# Fitting a nanobody to the ribonuclease P protein

How do you grip a surface that mixes oily side chains with flexible, positively charged ones? A binder has to cover the hydrophobic parts while leaving each charge with either water or a suitable partner. That is the problem posed by this site on the ribonuclease P protein component from Bacillota, where helices, strands and loops meet.

Target sequence: MTFIKGLRLNKEFAEVYNKGGSVVNRFLVLYYLPKDQEYTRVGFSVGKKFGNAVKRNRMKRILREICRLHMKQINKGFNCIIIARPRGAGENYQTIEKSFLKLADKARLLRKEMLDCEIPSDSGDPVLS

Starting nanobody: QVQLVETGGGLVQPGGSLKLSCAASGSISGINTMGWYRQAPGKQRELVATMFDGGNTYSEDSVKGRFTISRDNAKNTVYLQMNSLKPEDTAVYYCNAKDPSEDRGDYWGQGTQVTVSS

Modelled complex:
Amino acid sequence: MTFIKGLRLNKEFAEVYNKGGSVVNRFLVLYYLPKDQEYTRVGFSVGKKFGNAVKRNRMKRILREICRLHMKQINKGFNCIIIARPRGAGENYQTIEKSFLKLADKARLLRKEMLDCEIPSDSGDPVLS
Amino acid sequence: QVQLVETGGGLVQPGGSLKLSCAASGSISGINTMGWYRQAPGKQRELVATMFDGGNTYSEDSVKGRFTISRDNAKNTVYLQMNSLKPEDTAVYYCNAKDPSEDRGDYWGQGTQVTVSS
């Protein structure tokens, strides 16, 4: 069962841009807005300054695949927008993947592994956020 | 640095129309979103309409169907066509631009007054 969904509505994009926080690095910008929901929505933006339609569509496919492969690591309860900066044109999947993971960590969008508890505790298993 | 200059505000009767313009100049290559906000006396500033990179738009429910945001890329200008104006539309209207490559995030114009009164 997937809990990552596409950001679909212009209203959803506007809300994230208007109310969300942002983090930036060399290749990507990540906007993120906490939502009281059991899933995360992700939208992508690759502007005309990035390159021609072929280059823009390639970058969108890269970003979608990165999100698909890391969906279990991404926290629930966010609406996000990932923007590809023009200086990322021509970069390979692995470089963009590293860039995304660093930004997602900085925005606290990545799940930490649940710690196994070898000794019983009153509150049960530890939960990190 | 980005400068935003709003024009087109003024006094208009209820039911009337105005067209606001916001011209962007300076280091504008990084801007990905432009939009309009408004602030009525004693109220918080609120989003009115957004123009996204790529041309999609959004307008808040309170103005949907009456206000239309548009863009002239050659002039780096966004417009807000305001029709069927009501007294509750009275506010200072601000242009906003977002450059996600900048640490500050947002640029704002000085605002233009719109007054809807008999």

All structures and binding effects here are computed rather than measured. Each mutant is built on and compared with the best design so far, called the reference. Residues are numbered sequentially along each chain, without an antibody numbering scheme.

At the start, F52 and Y58 in the nanobody's second binding loop, CDR2, lie against the target helix spanning N10 to N18, alongside framework residues Y37 and L47. From CDR3, K98 meets target Y17 and P100 meets target I83.

## 1. F52K+P100F

Pairing F52K in CDR2 with P100F in CDR3 sharply reduces predicted binding. F52 normally covers target N10, F13, A14 and Y17, and a charged lysine seems a poor substitute on that largely hydrophobic patch. However, the mutant has no reliable pose, and the two effects cannot be separated.

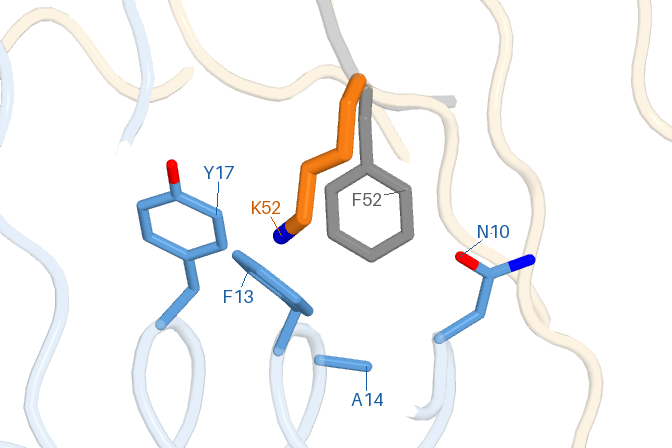
F52K overlaid on the earlier pose, with the old side chain gray, the new one orange, and target N10, F13, A14 and Y17 blue. In every panel, a dashed line is a polar contact in that particular model; the text goes by what most predictions agree on, which may be fewer bonds.

## 2. S29D

With S29D in CDR1, predicted affinity rises. Serine only grazes target K49, whereas aspartate forms a salt bridge with target K48, so charge pairing probably explains the gain. Binder D99 also pairs with target K49, and binder T33 settles against target Y17. This mutant becomes the reference.

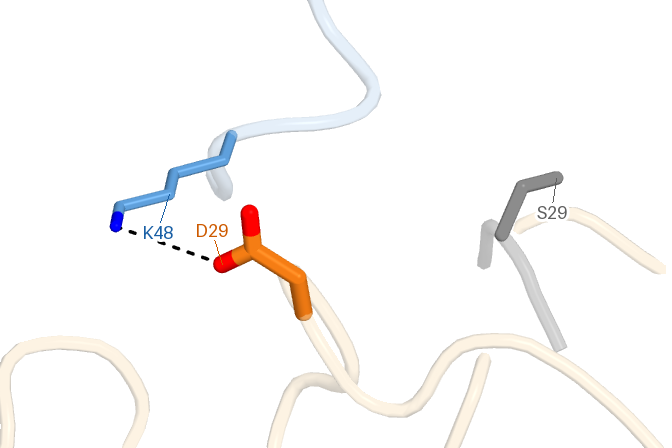
S29D beside target K48, with the old binder overlaid on the new pose.

## 3. S101R

The CDR3 swap S101R is expected to hurt badly. The small serine rests against target P86, while the arginine mutant cannot be placed with confidence. A long, positive side chain may be hard to fit so near target R85.

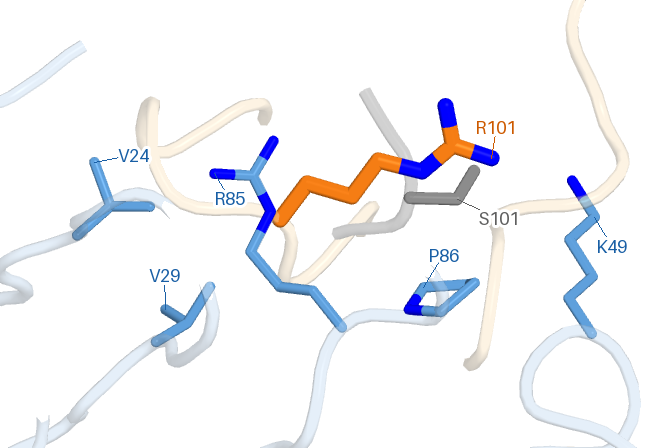
S101R overlaid on the earlier pose, among target V24, V29, K49, R85 and P86.

## 4. N56F+D103N

N56F+D103N underperforms by a wide margin in silico. In the reference, CDR2's N56 only brushes target N10, and CDR3's D103 skims target V24 and R85. The swaps add bulk and remove a charge, but with no dependable mutant pose, these faint contacts leave the loss unexplained.

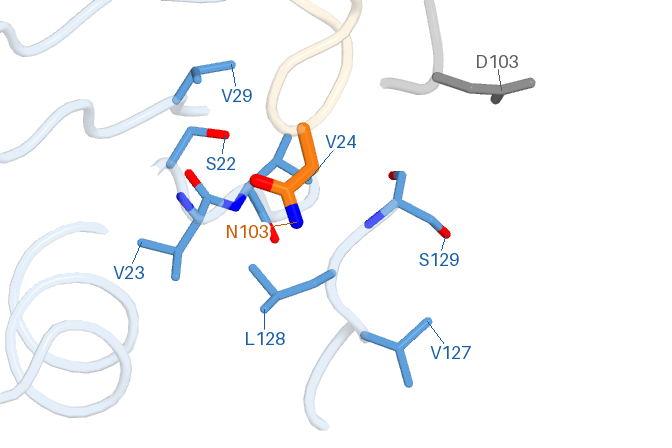
D103N overlaid on the earlier pose, near target residues including S22, V24 and V29.

## 5. G30S

Predicted affinity falls steeply with G30S in CDR1. Glycine lightly touches target K48 and K49, and serine still grazes K49. Although binder Y37 gains contact with target N18, binder D29 loses its bridge to target K48, and binder N32 and T33 lose their contacts with target Y17. Glycine may allow a backbone shape that positions these neighbours.

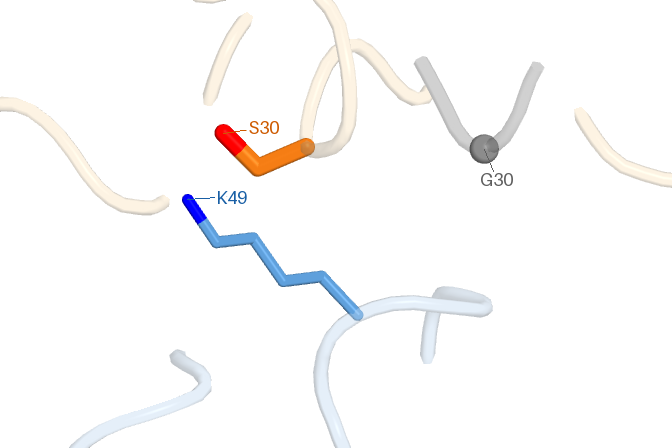
G30S beside target K49, with the old binder overlaid on the new pose.

## 6. G30K+S101P

Combining G30K with S101P greatly reduces predicted binding. The new lysine sits near target R85, where like charges probably repel, and the proline only skims target V24 where serine lay against P86. The pose shifts, breaking binder D29's salt bridge and binder N32's hydrogen bonds to target Y17 and S45. Either swap could be responsible.

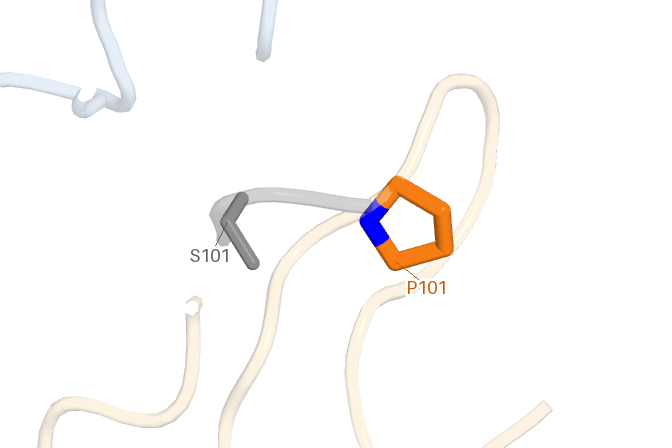
S101P with the old binder overlaid on the new pose and no target residue close enough to draw.

## 7. T33S+R104E

T33S+R104E fares far worse than the reference in silico. The CDR1 swap removes a methyl group from a residue touching target Y17, while the CDR3 swap reverses a charge with no steady target partner. No trustworthy pose emerges, so the cause stays open.

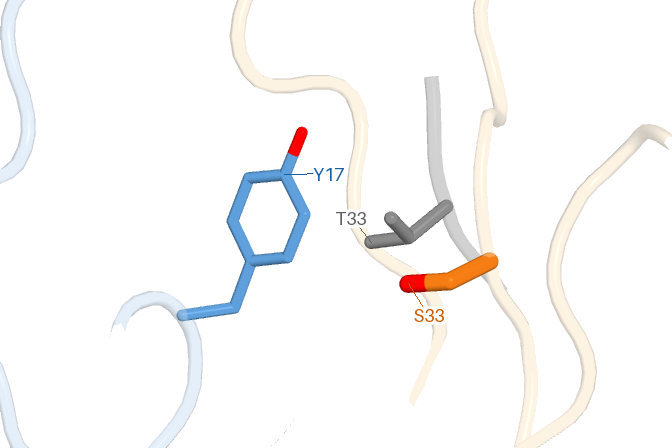
T33S beside target Y17.

## 8. G30S+D103N

Predicted binding is reduced for G30S+D103N. Binder S30 makes no lasting contact, and N103 grazes target S22 instead of V24 and R85. Binder D29 switches from target K48 to K49, while binder D99 and N32 lose their bonds to target K49 and S45. New hydrogen bonds from binder Y37 and K98 to the target helix apparently fail to compensate.

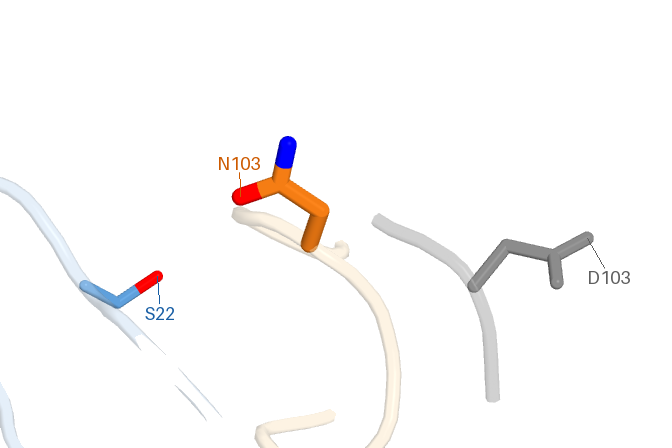
D103N beside target S22, with the old binder overlaid on the new pose.

## 9. N56Q+R104V

Together, N56Q and R104V cause a large drop in predicted affinity. The longer glutamine makes fuller contact with target N10, and position 104 still has no steady partner. Elsewhere, the salt bridges to target K48 and K49 and the hydrogen bond to target S45 disappear, suggesting an indirect disturbance of the binding loops.

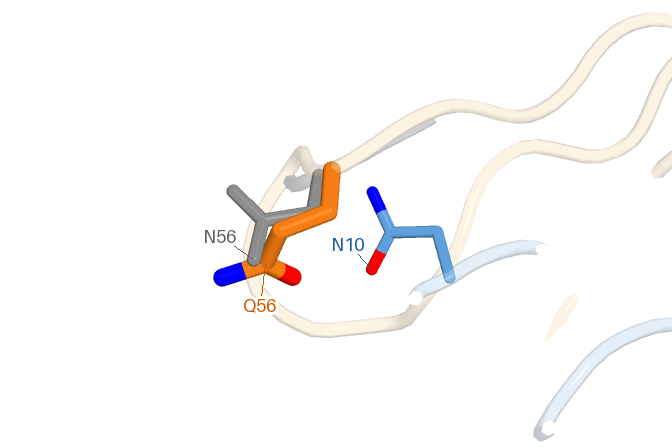
N56Q beside target N10.

## 10. D103Y

On its own, D103Y strongly reduces predicted binding. Aspartate sits at the interface's edge, just reaching target V24 and R85. A bulky ring may not fit there, though the mutant's placement is too uncertain to confirm this.

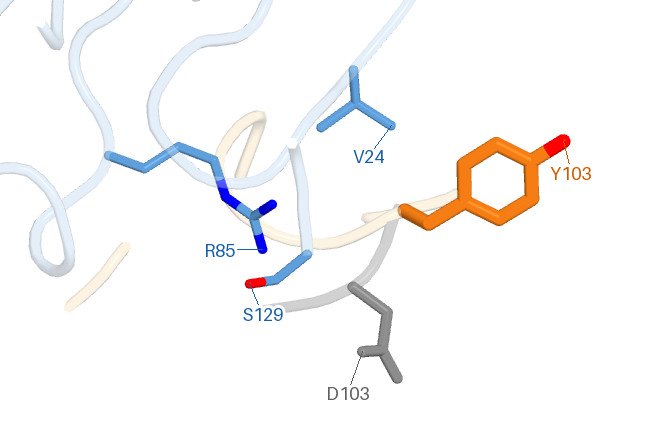
D103Y with target V24, R85 and S129.

## 11. T50M+D53E

The CDR2 pair T50M+D53E outperforms the reference in silico. Threonine hardly reaches target A14, but methionine lies against both A14 and Y17. Glutamate keeps aspartate's hydrogen bond to the backbone of target K48 and adds contact with G47. Both longer side chains plausibly fill spare space, though neither can be credited alone. They join S29D in the new reference.

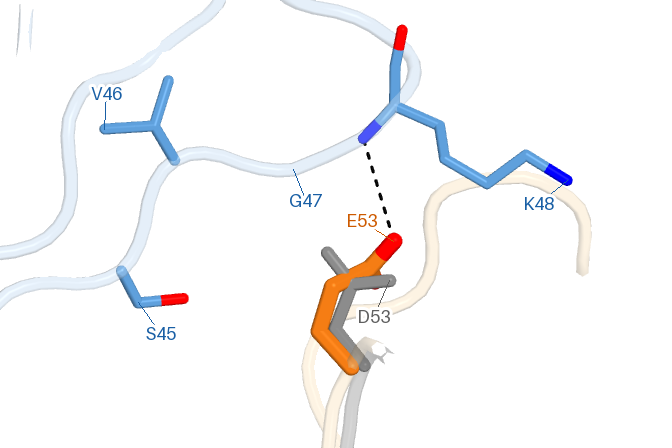
D53E alongside target S45, V46, G47 and K48.

## 12. N56D

N56D leaves predicted binding essentially unchanged. Aspartate, like the similarly sized asparagine, only brushes target N10. A salt bridge appears between binder D103 and target R87 without a clear benefit, and the swap is not kept.

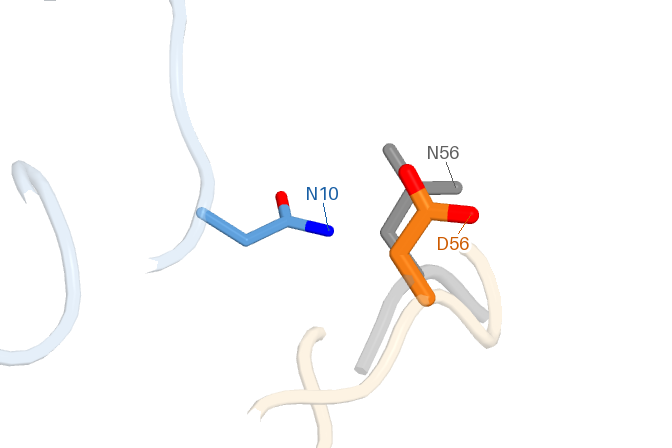
N56D beside target N10.

## 13. G30N+Y58E

G30N+Y58E is expected to hurt severely. Asparagine gains a hydrogen bond to target R85, and glutamate still touches target N10, K11 and A14, though without tyrosine's broad ring. Binder Y37 also bonds to target N18, but binder D29 and E53 lose their bonds to target K48, as does N32 to target S45. This echoes the other G30 mutants, although Y58E may contribute.

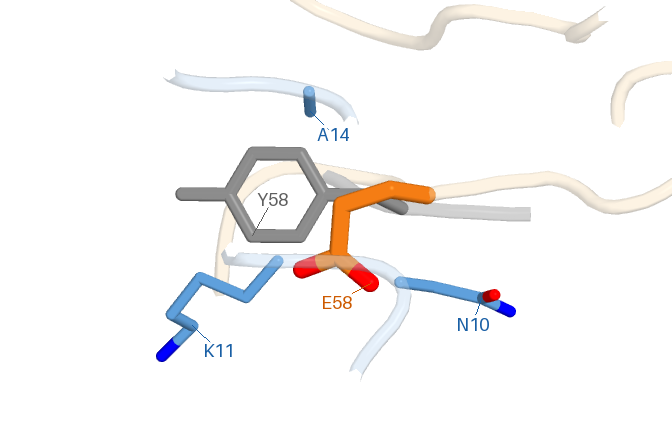
Y58E with target N10, K11 and A14.

## 14. F52T+D106F

With F52T+D106F, predicted affinity plunges. Threonine is probably too small to replace F52's ring across the target helix, while CDR3's D106 has only marginal contact with target Y31 to lose. That makes F52T the likelier cause, but the swaps come together and yield no convincing pose.

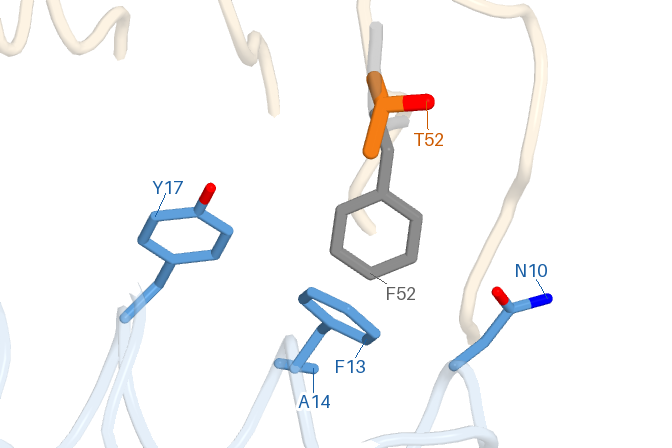
F52T overlaid on the earlier pose, with target N10, F13, A14 and Y17.

## 15. D103A

Predicted binding holds about steady with D103A. In the current reference, aspartate forms a salt bridge with target R85, which alanine merely grazes. The bridge therefore seems dispensable, and D103Y's trouble more likely comes from bulk than from lost charge. The reference keeps D103.

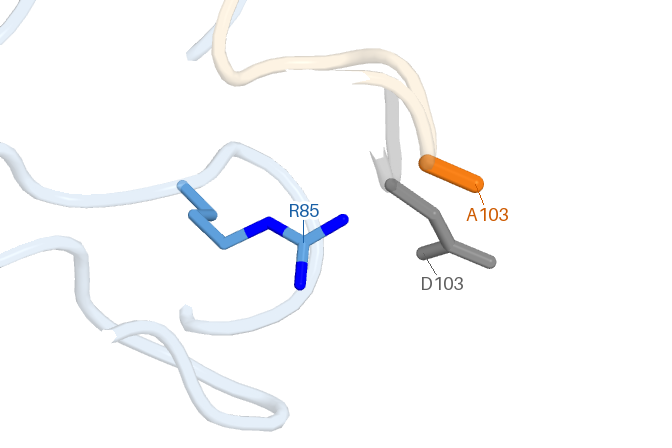
D103A beside target R85.

## 16. T33P+P100Y

T33P+P100Y improves predicted binding. In CDR1, proline preserves threonine's contact with target Y17, although binder N32 loses its hydrogen bond to that residue. In CDR3, tyrosine retains the contact with target I83 and the backbone hydrogen bond to R85. It also spreads over target V24, V29 and Y31 and hydrogen bonds to Y31.

A ring with a polar tip seems well suited to this mostly hydrophobic strand surface, but its effect is not isolated from T33P. Both swaps are kept.

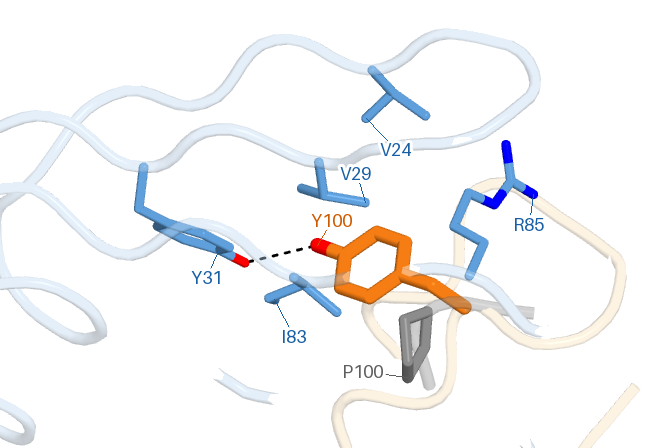
P100Y among target V24, V29, Y31, I83 and R85.

## What this target wants

The best design is S29D+T33P+T50M+D53E+P100Y. It far outperforms the starting nanobody in silico, and its interface is modelled with confidence.

Final sequence: QVQLVETGGGLVQPGGSLKLSCAASGSIDGINPMGWYRQAPGKQRELVAMMFEGGNTYSEDSVKGRFTISRDNAKNTVYLQMNSLKPEDTAVYYCNAKDYSEDRGDYWGQGTQVTVSS

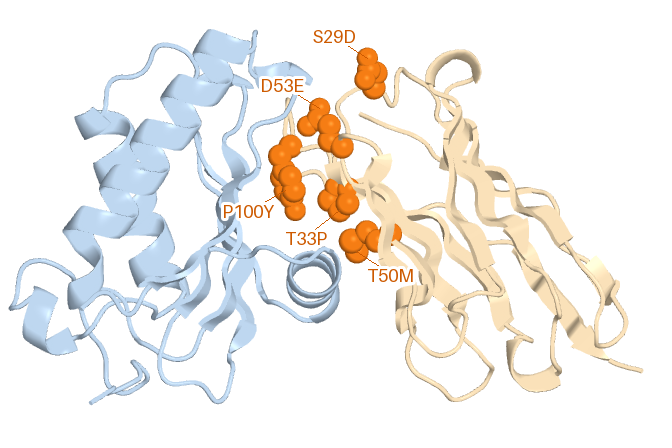
The whole final complex, with the target pale blue, the binder pale orange and the side chains that differ from the start as orange spheres.

The predictions favor broad hydrophobic coverage of two target surfaces. Binder F52 and Y58 lay aromatic rings on the helix around target A14 and Y17, supported by binder P33, L47 and M50. Binder Y100 covers the strands around target Y31 and I83, and binder K98 spans both surfaces.

Near target K48 and K49, they favor well-placed acids: binder D29 and D99 for salt bridges, and E53 for a hydrogen bond to the target backbone. Binder N32 adds a polar link to target S45. Negative charge does not help everywhere, since adding it at binder position 56 or removing it with D103A changes little.

They also favor keeping binder G30, as every mutant that replaces it loses the bridge to target K48. Avoid arginine at binder position 101 and tyrosine at 103, and be wary of giving up the ring at 52, although that evidence comes only from paired swaps.